# Fitting antibody loops to an XRE family regulator

A glutamate on one helix of our target sits where the heavy-chain loops of a designed antibody converge. The target is an XRE family transcriptional regulator from Actinomycetota, possibly just one domain of it, and the binder is an Fv. All structures and binding outcomes here are computed, not measured.

Target: MASSEHRIVSRLGEVLDERQMTLTELSHATGLTMANLSILKNGHAKAVRFSSLTLICDALKCTPADLLDIAPRR

Starting design: VH: EVQLVESGGGLVQPGGSLRLSCAASGFTISHATIHWVRQAPGKGLEWVASIRAKYGLTYYADSVKGRFTISADTSKNTAYLQMNSLRAEDTAVYYCARLLRLPGPGGSAALVYWGQGTLVTVSS VL: DIQMTQSPSSLSASVGDRVTITCRASQSIGYGLAWYQQKPGKAPKLLIYSADTLQSGVPSRFSGSRSGTDFTLTISSLQPEDFATYYCQQYNRRSKRVTFGQGTKVEIK

The two are predicted to dock like this:
């Protein structure tokens, strides 16, 4: 099996704080589940659908580059 | 409301060390990216370092790399700048600032909230 | 790395004048430029982000524009409170480095 290890980090927590929006409010605005949003916020998501990214970006008035970043190699 | 308060500045001899603090209130530092920016007397702004506290990711200007260490203590909601091997050219007012990803066309990150600064003087 | 060349380094102007300050980036940065105002003894204050978007609470006499790698801050009618030093700034999302222009001091007369 190929490794699912990655260096992608989530900025969702930062953007939520900057917009003074709770995860619950984001869930209501996007229709995405609290479970899926929590996994993305905490950096535990293995994948994110582009449709989900669009909904999140529209709700937070941001871009995908504001939500995701890559950590440097060790 | 959002505030950043720097402390720890003072007079130090060349080769000495000093630790600056940036106490944050009105937001959780683990959800933020904190920058240090300095300004020598009568001179312009110079970026020094940044930290993404949640992941411990740190970045430095070439002029301070190897001598300065930025860190954060999330339990105290405070960032630090440890400055070692200080030189006369490190004399400056040191500001901490919070980077935000602002809404708008083109999307941009800017240093929105700034502390009032703390003076570091490196002199014999 | 990206260098920001700001001009002029200083200027003298009268209340009511139109003032123009420029920054040139050494390579393409898109709209990734901010403008700050700093008064003596105080921290910088954000005026404009994304090259042309006014920060909340900033008077409409301030505007920003971009033409390629050339960026302009304009004050349409200078007011007494606008005498200050102005800095441009870019943030490199890849390297995470921040670069400021060297500043433009706007003085009365």
């Amino acid at each position: 099996m190929a490794s699912s290890e990655h260096r992608i980090v989530s900025r969702l927590g930062e953007v939520l704080d900057e917009r003074q929006m709770t995860l619950t409010e984001l869930s209501h605005a996007t229709g995405l589940t609290m479970a899926n949003l929590s996994i993305l916020k905490n950096g535990h998501a293995k994948a994110v659908r582009f449709s989900s990214l669009t909904l999140i970006c529209d709700a937070l008035k941001c871009t995908p580059a504001d939500l995701l970043d890559i950590a440097p190699r060790r | 409301e959002v505030q950043l308060v720097e402390s720890g500045g003072g007079l130090v001899q060349p080769g000495g060390s000093l630790r600056l603090s940036c106490a944050a209130s009105g937001f959780t530092i683990s959800h933020a990216t904190i920058h240090w920016v300095r300004q020598a007397p009568g001179k312009g702004l110079e970026w020094v370092a940044s930290i993404r506290a949640k992941y411990g990711l740190t970045y430095y200007a070439d002029s301070v790399k190897g001598r300065f260490t930025i860190s954060a203590d999330t339990s105290k909601n405070t960032a630090y700048l440890q400055m070692n091997s200080l030189r006369a050219e490190d004399t400056a007012v040191y500001y901490c600032a919070r980077l935000l990803r602002l809404p708008g066309p083109g999307g941009s990150a800017a240093l929105v909230y700034w502390g009032q600064g703390t003076l570091v003087t490196v002199s014999s | 790395d990206i260098q920001m060349t700001q001009s002029p380094s200083s200027l003298s102007a009268s209340v009511g004048d139109r003032v123009t300050i420029t920054c040139r980036a050494s390579q393409s940065i898109g709209y990734g430029l901010a403008w700050y105002q700093q008064k003596p003894g105080k921290a910088p204050k954000l005026l404009i982000y994304s090259a042309d978007t006014l920060q909340s609470g900033v008077p409409s006499r301030f505007s920003g524009s971009r033409s390629g790698t050339d960026f302009t801050l304009t004050i349409s009618s200078l007011q007494p409170e606008d005498f200050a030093t102005y800095y441009c700034q870019q943030y490199n999302r890849r390297s995470k480095r921040v670069t400021f222009g060297q500043g433009t001091k706007v003085e009365i007369k």

That glutamate is Glu14. Around it, the target offers more acids (Asp17, Glu18, Asp66, Asp69), some bases (Arg11, Arg19, Lys41) and a strand bearing Val9. HC and LC mark the antibody's heavy and light chains, each numbered sequentially. Every variant is built on, and compared with, the working design, meaning the best so far.

## 1. HC Arg98→Glu

Problem: HC Arg98, in CDR-H3, forms a salt bridge with target Asp17. What happens if its charge is reversed?

Solution: The mutation is predicted to be deleterious, and the complex can no longer be modelled reliably. A glutamate facing this acidic helix probably turns attraction into repulsion.

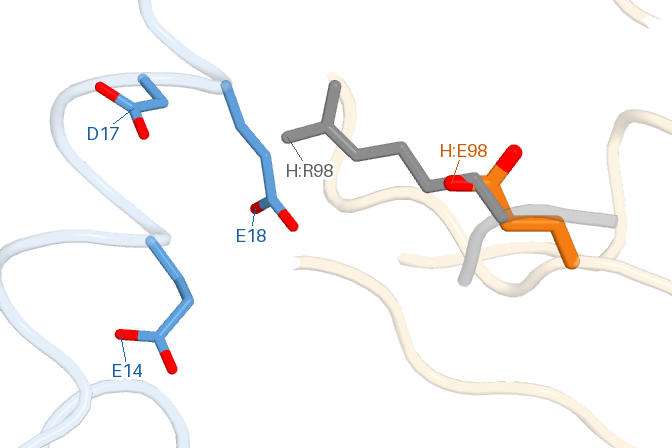
HC Arg98→Glu near target Glu14, Asp17 and Glu18, with the old side chain gray, the new one orange and the target blue. In every panel, a dashed line is a polar contact in that particular model; the discussion ignores those that don't recur across predictions.

## 2. HC Ala32→Gln

Problem: HC Ala32, in CDR-H1, only grazes target Glu14. How does a longer, polar side chain fare?

Solution: Computed binding goes down, and no trustworthy pose emerges. There may be too little room for glutamine, though no contacts are available to confirm it.

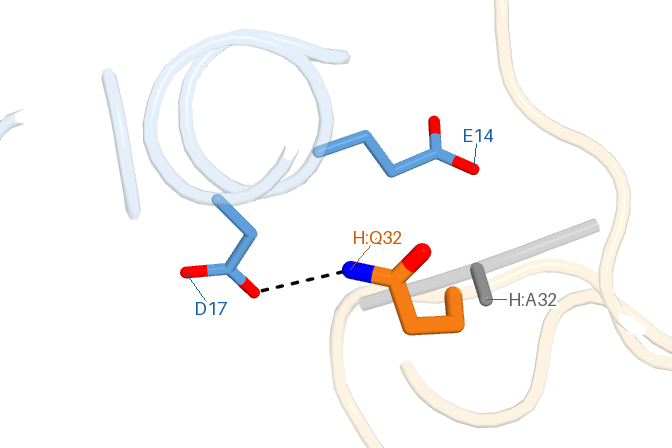
HC Ala32→Gln beside target Glu14 and Asp17.

## 3. HC Tyr55→Ile / LC Arg93→Lys

Problem: HC Tyr55, in CDR-H2, rests on target Val9 and hydrogen-bonds to the Ser10 backbone. LC Arg93, in CDR-L3, brushes target Ala65. What does replacing both do?

Solution: The pair is predicted to be neutral and is not kept. HC Ile55 retains the Val9 contact without the hydrogen bond, while LC Lys93 makes no lasting contact. New hydrogen bonds, from HC His31 to target Asp17 and from HC Lys54 to the target Lys41 backbone, may offset the loss.

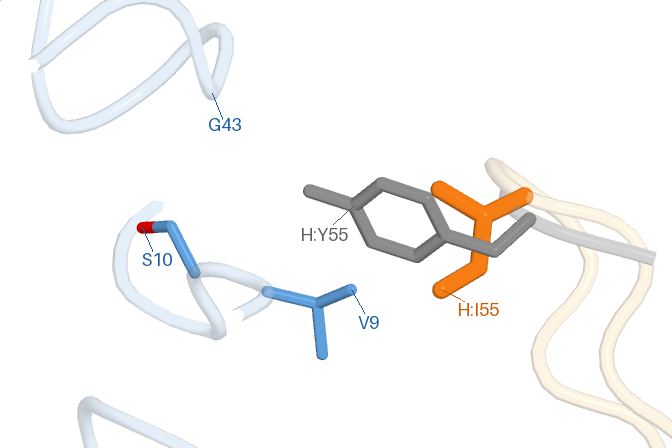
HC Tyr55→Ile with target Val9, Ser10 and Gly43.

## 4. HC Tyr59→His / HC Arg98→Lys

Problem: HC Tyr59, in CDR-H2, lightly touches target Pro72, and HC Arg98 pairs with target Asp17. How do two conservative swaps compare?

Solution: Together they are expected to reduce affinity, and the binding mode becomes uncertain. Lysine keeps the charge but lacks arginine's reach and forked hydrogen-bonding group. That could matter, but the histidine may also be responsible.

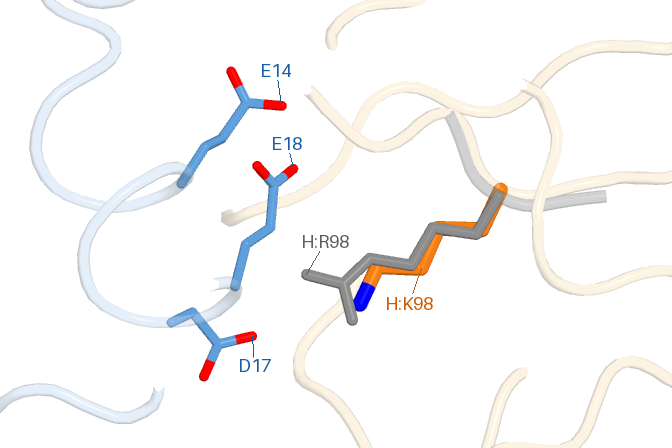
HC Arg98→Lys near target Glu14, Asp17 and Glu18.

## 5. HC Leu57→Lys

Problem: HC Leu57, in CDR-H2, lies against target Ala71. What is the effect of a charge here?

Solution: Lysine is expected to hurt, and the antibody finds no convincing placement. An alanine offers nothing to pair with a charge, so this spot plausibly prefers a nonpolar side chain.

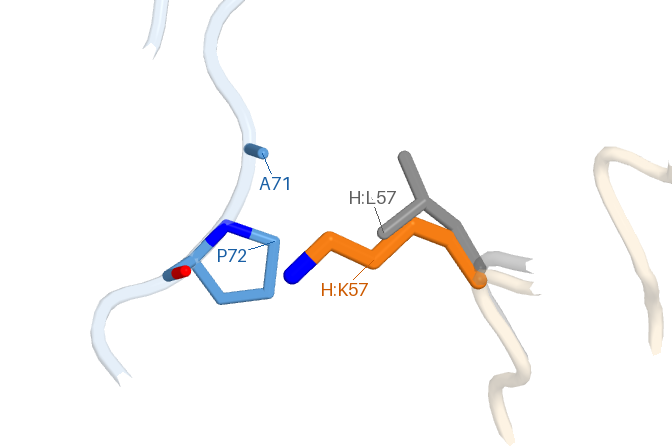
HC Leu57→Lys, overlaid on the earlier design's pose, with target Ala71 and Pro72.

## 6. HC Leu100→Phe

Problem: HC Leu100, in CDR-H3, leans on target Glu18. How does an aromatic ring do in its place?

Solution: Computed binding goes up, and this becomes the working design. HC Phe100 still sits on Glu18, perhaps covering more of its aliphatic stem. Elsewhere, LC Lys96 no longer lies close to the like-charged target Arg11, while HC Arg52 loses a hydrogen bond to the target Ser10 backbone.

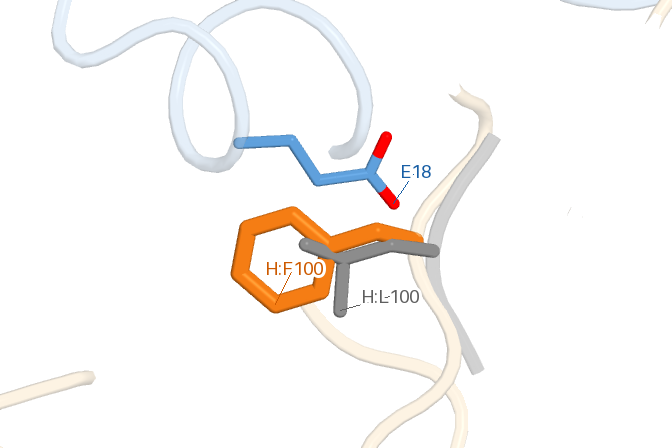
HC Leu100→Phe next to target Glu18.

## 7. HC Leu111→Phe

Problem: HC Leu111, also in CDR-H3, has no regular contact with the target. What does the same swap do here?

Solution: It is predicted to be neutral, so leucine stays. The ring does not engage the target either, which likely explains the result. HC Lys54 picks up a contact with target Asn42, to no evident benefit.

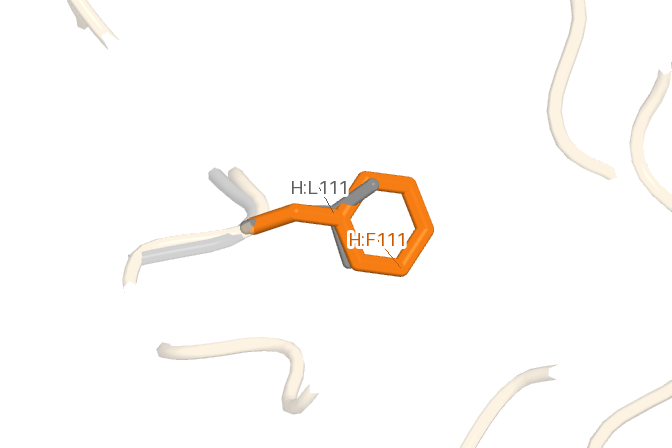
HC Leu111→Phe, with no target residue near enough to draw.

## 8. HC Pro103→Leu

Problem: In the working design, HC Pro103 in CDR-H3 nestles against target Arg19 and Lys61. What does leucine make of this position?

Solution: The mutation is predicted to be deleterious. HC Leu103 drifts off the target, HC Arg101 loses its backbone hydrogen bond to target Arg19 and its packing on Asp66, and LC Arg93 loses a salt bridge with that aspartate. Gains in CDR-H1 and CDR-H2 do not compensate. Proline's rigidity probably holds the loop in shape.

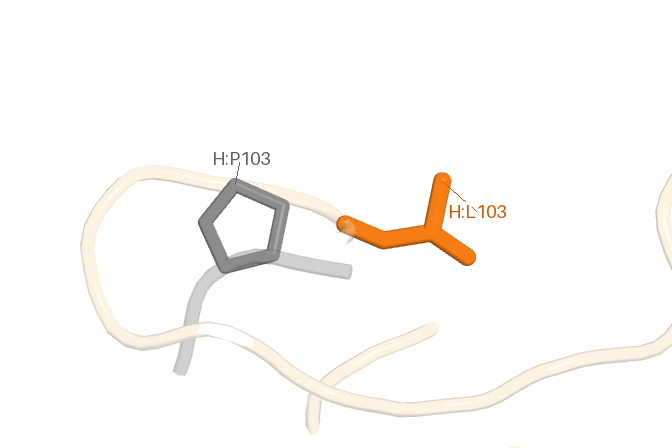
HC Pro103→Leu, with the old binder overlaid on the new pose and no target residue near enough to draw.

## 9. HC Arg101→Tyr

Problem: HC Arg101, in CDR-H3, lies against target Asp66 and the like-charged Arg11, and its backbone hydrogen-bonds to target Glu18 and Arg19. What changes with tyrosine?

Solution: Computed binding barely moves, and arginine is retained. Tyrosine preserves the packing and backbone bonds and removes the charge beside Arg11. HC Arg52 regains its bond to the target Ser10 backbone, but HC Thr33 loses its hydrogen bond to target Glu14 and HC Arg52 stops packing there. Gains and losses seem to cancel.

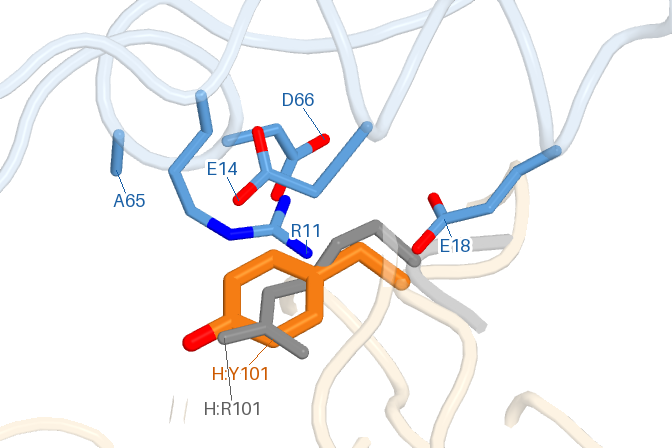
HC Arg101→Tyr among target Arg11, Glu14, Glu18, Ala65 and Asp66.

## 10. HC Arg98→Asn

Problem: How does a short, neutral amide compare with HC Arg98 and its salt bridge to target Asp17?

Solution: Asparagine is expected to reduce affinity sharply, and no dependable pose is found. Since it brings no negative charge, repulsion cannot be the whole story at this position. The long, positive side chain itself appears to matter.

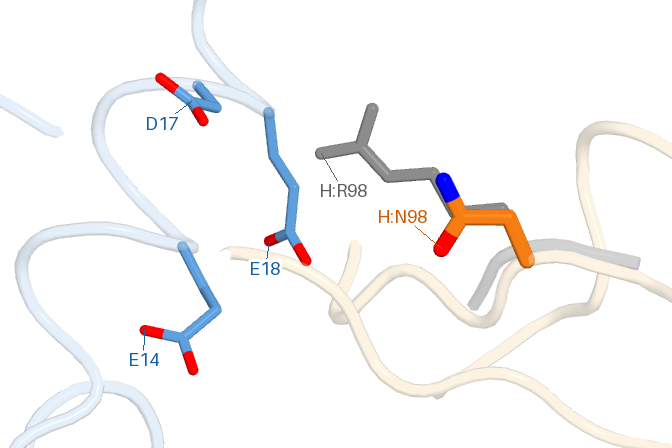
HC Arg98→Asn near target Glu14, Asp17 and Glu18.

## 11. HC Ile29→Phe / HC His31→Glu

Problem: In CDR-H1, HC Ile29 makes no consistent target contact, while HC His31 touches and hydrogen-bonds to target Asp17. What follows from changing both?

Solution: The pair is predicted to be beneficial and joins the working design. HC Glu31 packs on target Gly13, hydrogen-bonds to the Glu14 backbone and forms a salt bridge with Lys41. HC Thr28 takes over the bond to target Asp17. HC Phe29 stays off the target but could be shaping the loop, so neither mutation can claim the gain alone.

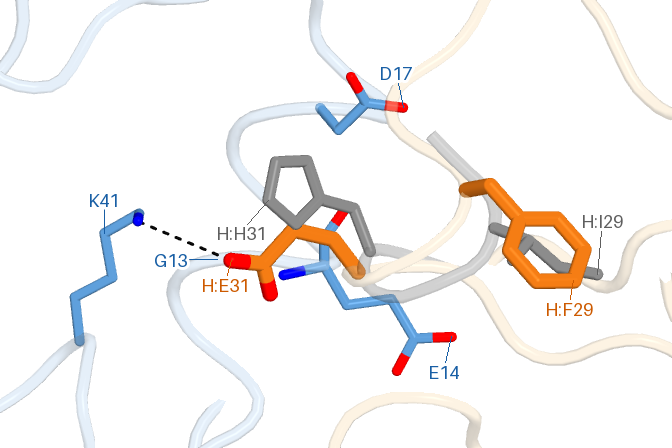
HC Ile29→Phe / HC His31→Glu with target Gly13, Glu14, Asp17 and Lys41.

## 12. HC Arg98→Lys / HC Gly106→Pro

Problem: HC Arg98 pairs with target Asp17, and HC Gly106, further along CDR-H3, skims target Thr63. How do lysine and proline fare together?

Solution: Computed binding goes down. HC Pro106 settles against Thr63, and HC Lys98 pairs with target Glu18 instead of Asp17. Both lysine variants carry a second mutation, but they fit the idea that charge alone cannot replace this arginine.

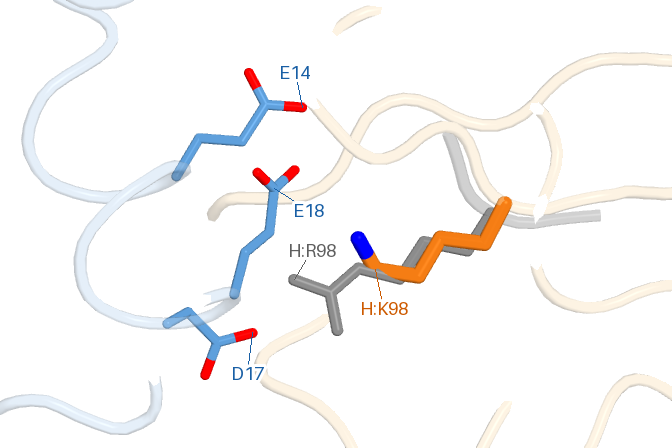
HC Arg98→Lys alongside target Glu14, Asp17 and Glu18.

## 13. HC Lys54→Glu

Problem: HC Lys54, in CDR-H2, now hydrogen-bonds to the backbone of target Lys41, which puts like charges close together. What does an acid do here?

Solution: It is expected to hurt. HC Glu54 forms no salt bridge and loses steady contact altogether. Hydrogen bonds from HC Glu31 and HC Arg52 to the target backbone also disappear, as does HC Leu57's contact with target Ala71. Lysine can donate a hydrogen bond to a backbone carbonyl and glutamate cannot, which may outweigh the charges.

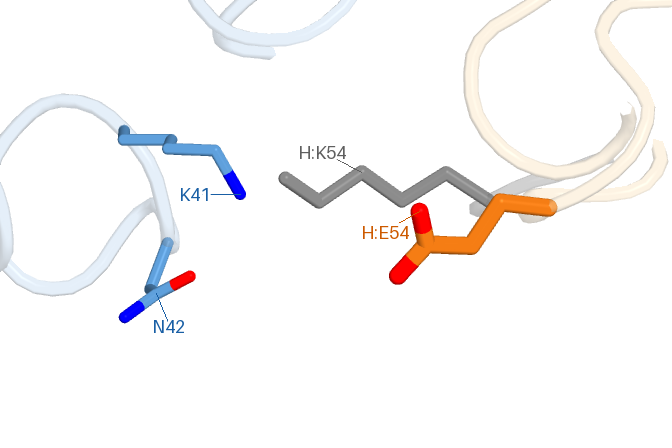
HC Lys54→Glu near target Lys41 and Asn42.

## 14. HC Arg52→Tyr

Problem: HC Arg52, in CDR-H2, packs and forms a salt bridge with target Glu14, bonds to the Ser10 backbone and sits near the like-charged Arg11. How does tyrosine compare?

Solution: The mutation is expected to enhance affinity and is carried forward. HC Tyr52 lies across target Val9, Arg11 and Glu14. Broad packing and less positive charge near Arg11 probably outweigh the lost salt bridge, even though HC Tyr55 also gives up its bond to target Ser10 and HC Leu57 leaves target Ala71.

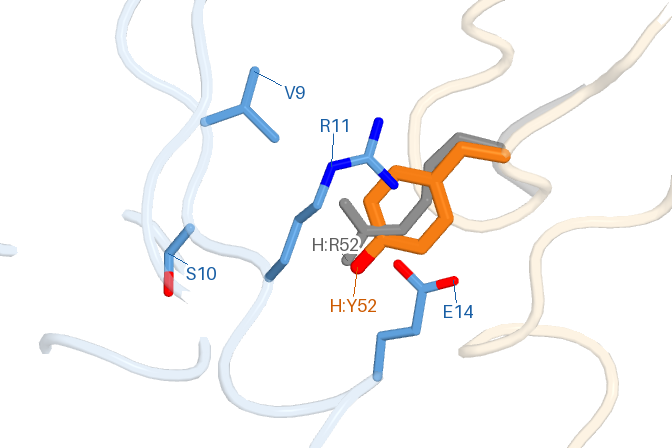
HC Arg52→Tyr with target Val9, Ser10, Arg11 and Glu14.

## 15. HC Phe27→Tyr / HC Arg101→Trp

Problem: HC Phe27, in CDR-H1, just reaches target Asp17. HC Arg101 now forms salt bridges with target Glu14 and Glu18, alongside its packing and backbone bonds. What do tyrosine and tryptophan bring?

Solution: The pair is predicted to be deleterious. HC Tyr27 remains marginal. HC Trp101 keeps the backbone bonds, packs on target Arg11, Glu14, Val15 and Asp66, and hydrogen-bonds to Glu14, but the salt bridges are gone. They may matter more than in variant 9, where the arginine was not making them and tyrosine was tolerated. An effect of HC Tyr27 cannot be excluded.

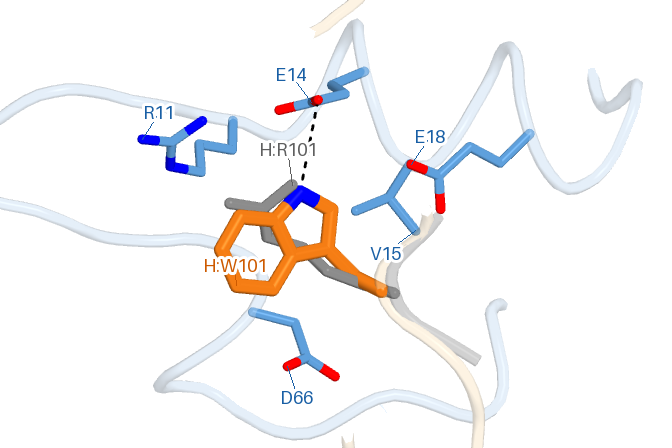
HC Arg101→Trp among target Arg11, Glu14, Val15, Glu18 and Asp66.

## What this target wants

The best design is variant 14, carrying HC Ile29→Phe / His31→Glu / Arg52→Tyr / Leu100→Phe. Its interface is modelled with confidence, and its predicted binding is far better than the starting design's.

Final design: VH: EVQLVESGGGLVQPGGSLRLSCAASGFTFSEATIHWVRQAPGKGLEWVASIYAKYGLTYYADSVKGRFTISADTSKNTAYLQMNSLRAEDTAVYYCARLFRLPGPGGSAALVYWGQGTLVTVSS VL: DIQMTQSPSSLSASVGDRVTITCRASQSIGYGLAWYQQKPGKAPKLLIYSADTLQSGVPSRFSGSRSGTDFTLTISSLQPEDFATYYCQQYNRRSKRVTFGQGTKVEIK

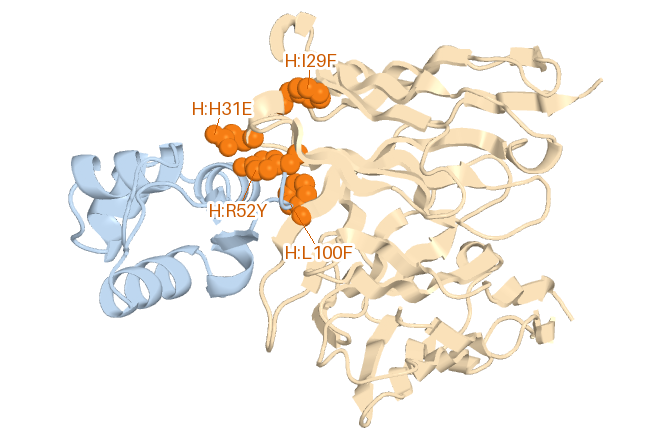
The final complex, with the target pale blue, the binder pale orange and the side chains that differ from the start as orange spheres.

Along the acidic helix, the predictions favor arginine at HC 98 for target Asp17 and phenylalanine at HC 100 over Glu18. HC 101 packs on target Arg11 and Asp66 and bonds through its backbone; arginine there can also pair with Glu14 and Glu18, though tyrosine was comparable in one setting. Proline at HC 103 seems to support this loop.

Near target Arg11 and Val9, they favor tyrosine at HC 52, with hydrophobic surface at HC 55 and 57. For target Lys41, they favor lysine at HC 54 and glutamate at HC 31, the latter tested only together with HC Phe29. HC Thr28 and Thr33 add hydrogen bonds to the helix, while LC Arg93 and Lys96 pair with target Asp66 and Asp69.

The predictions argue against replacing HC Arg98 or Pro103, and against glutamine at HC 32, lysine at HC 57 or glutamate at HC 54. Added bulk that never reaches the target, as at HC 111, brings no computed gain.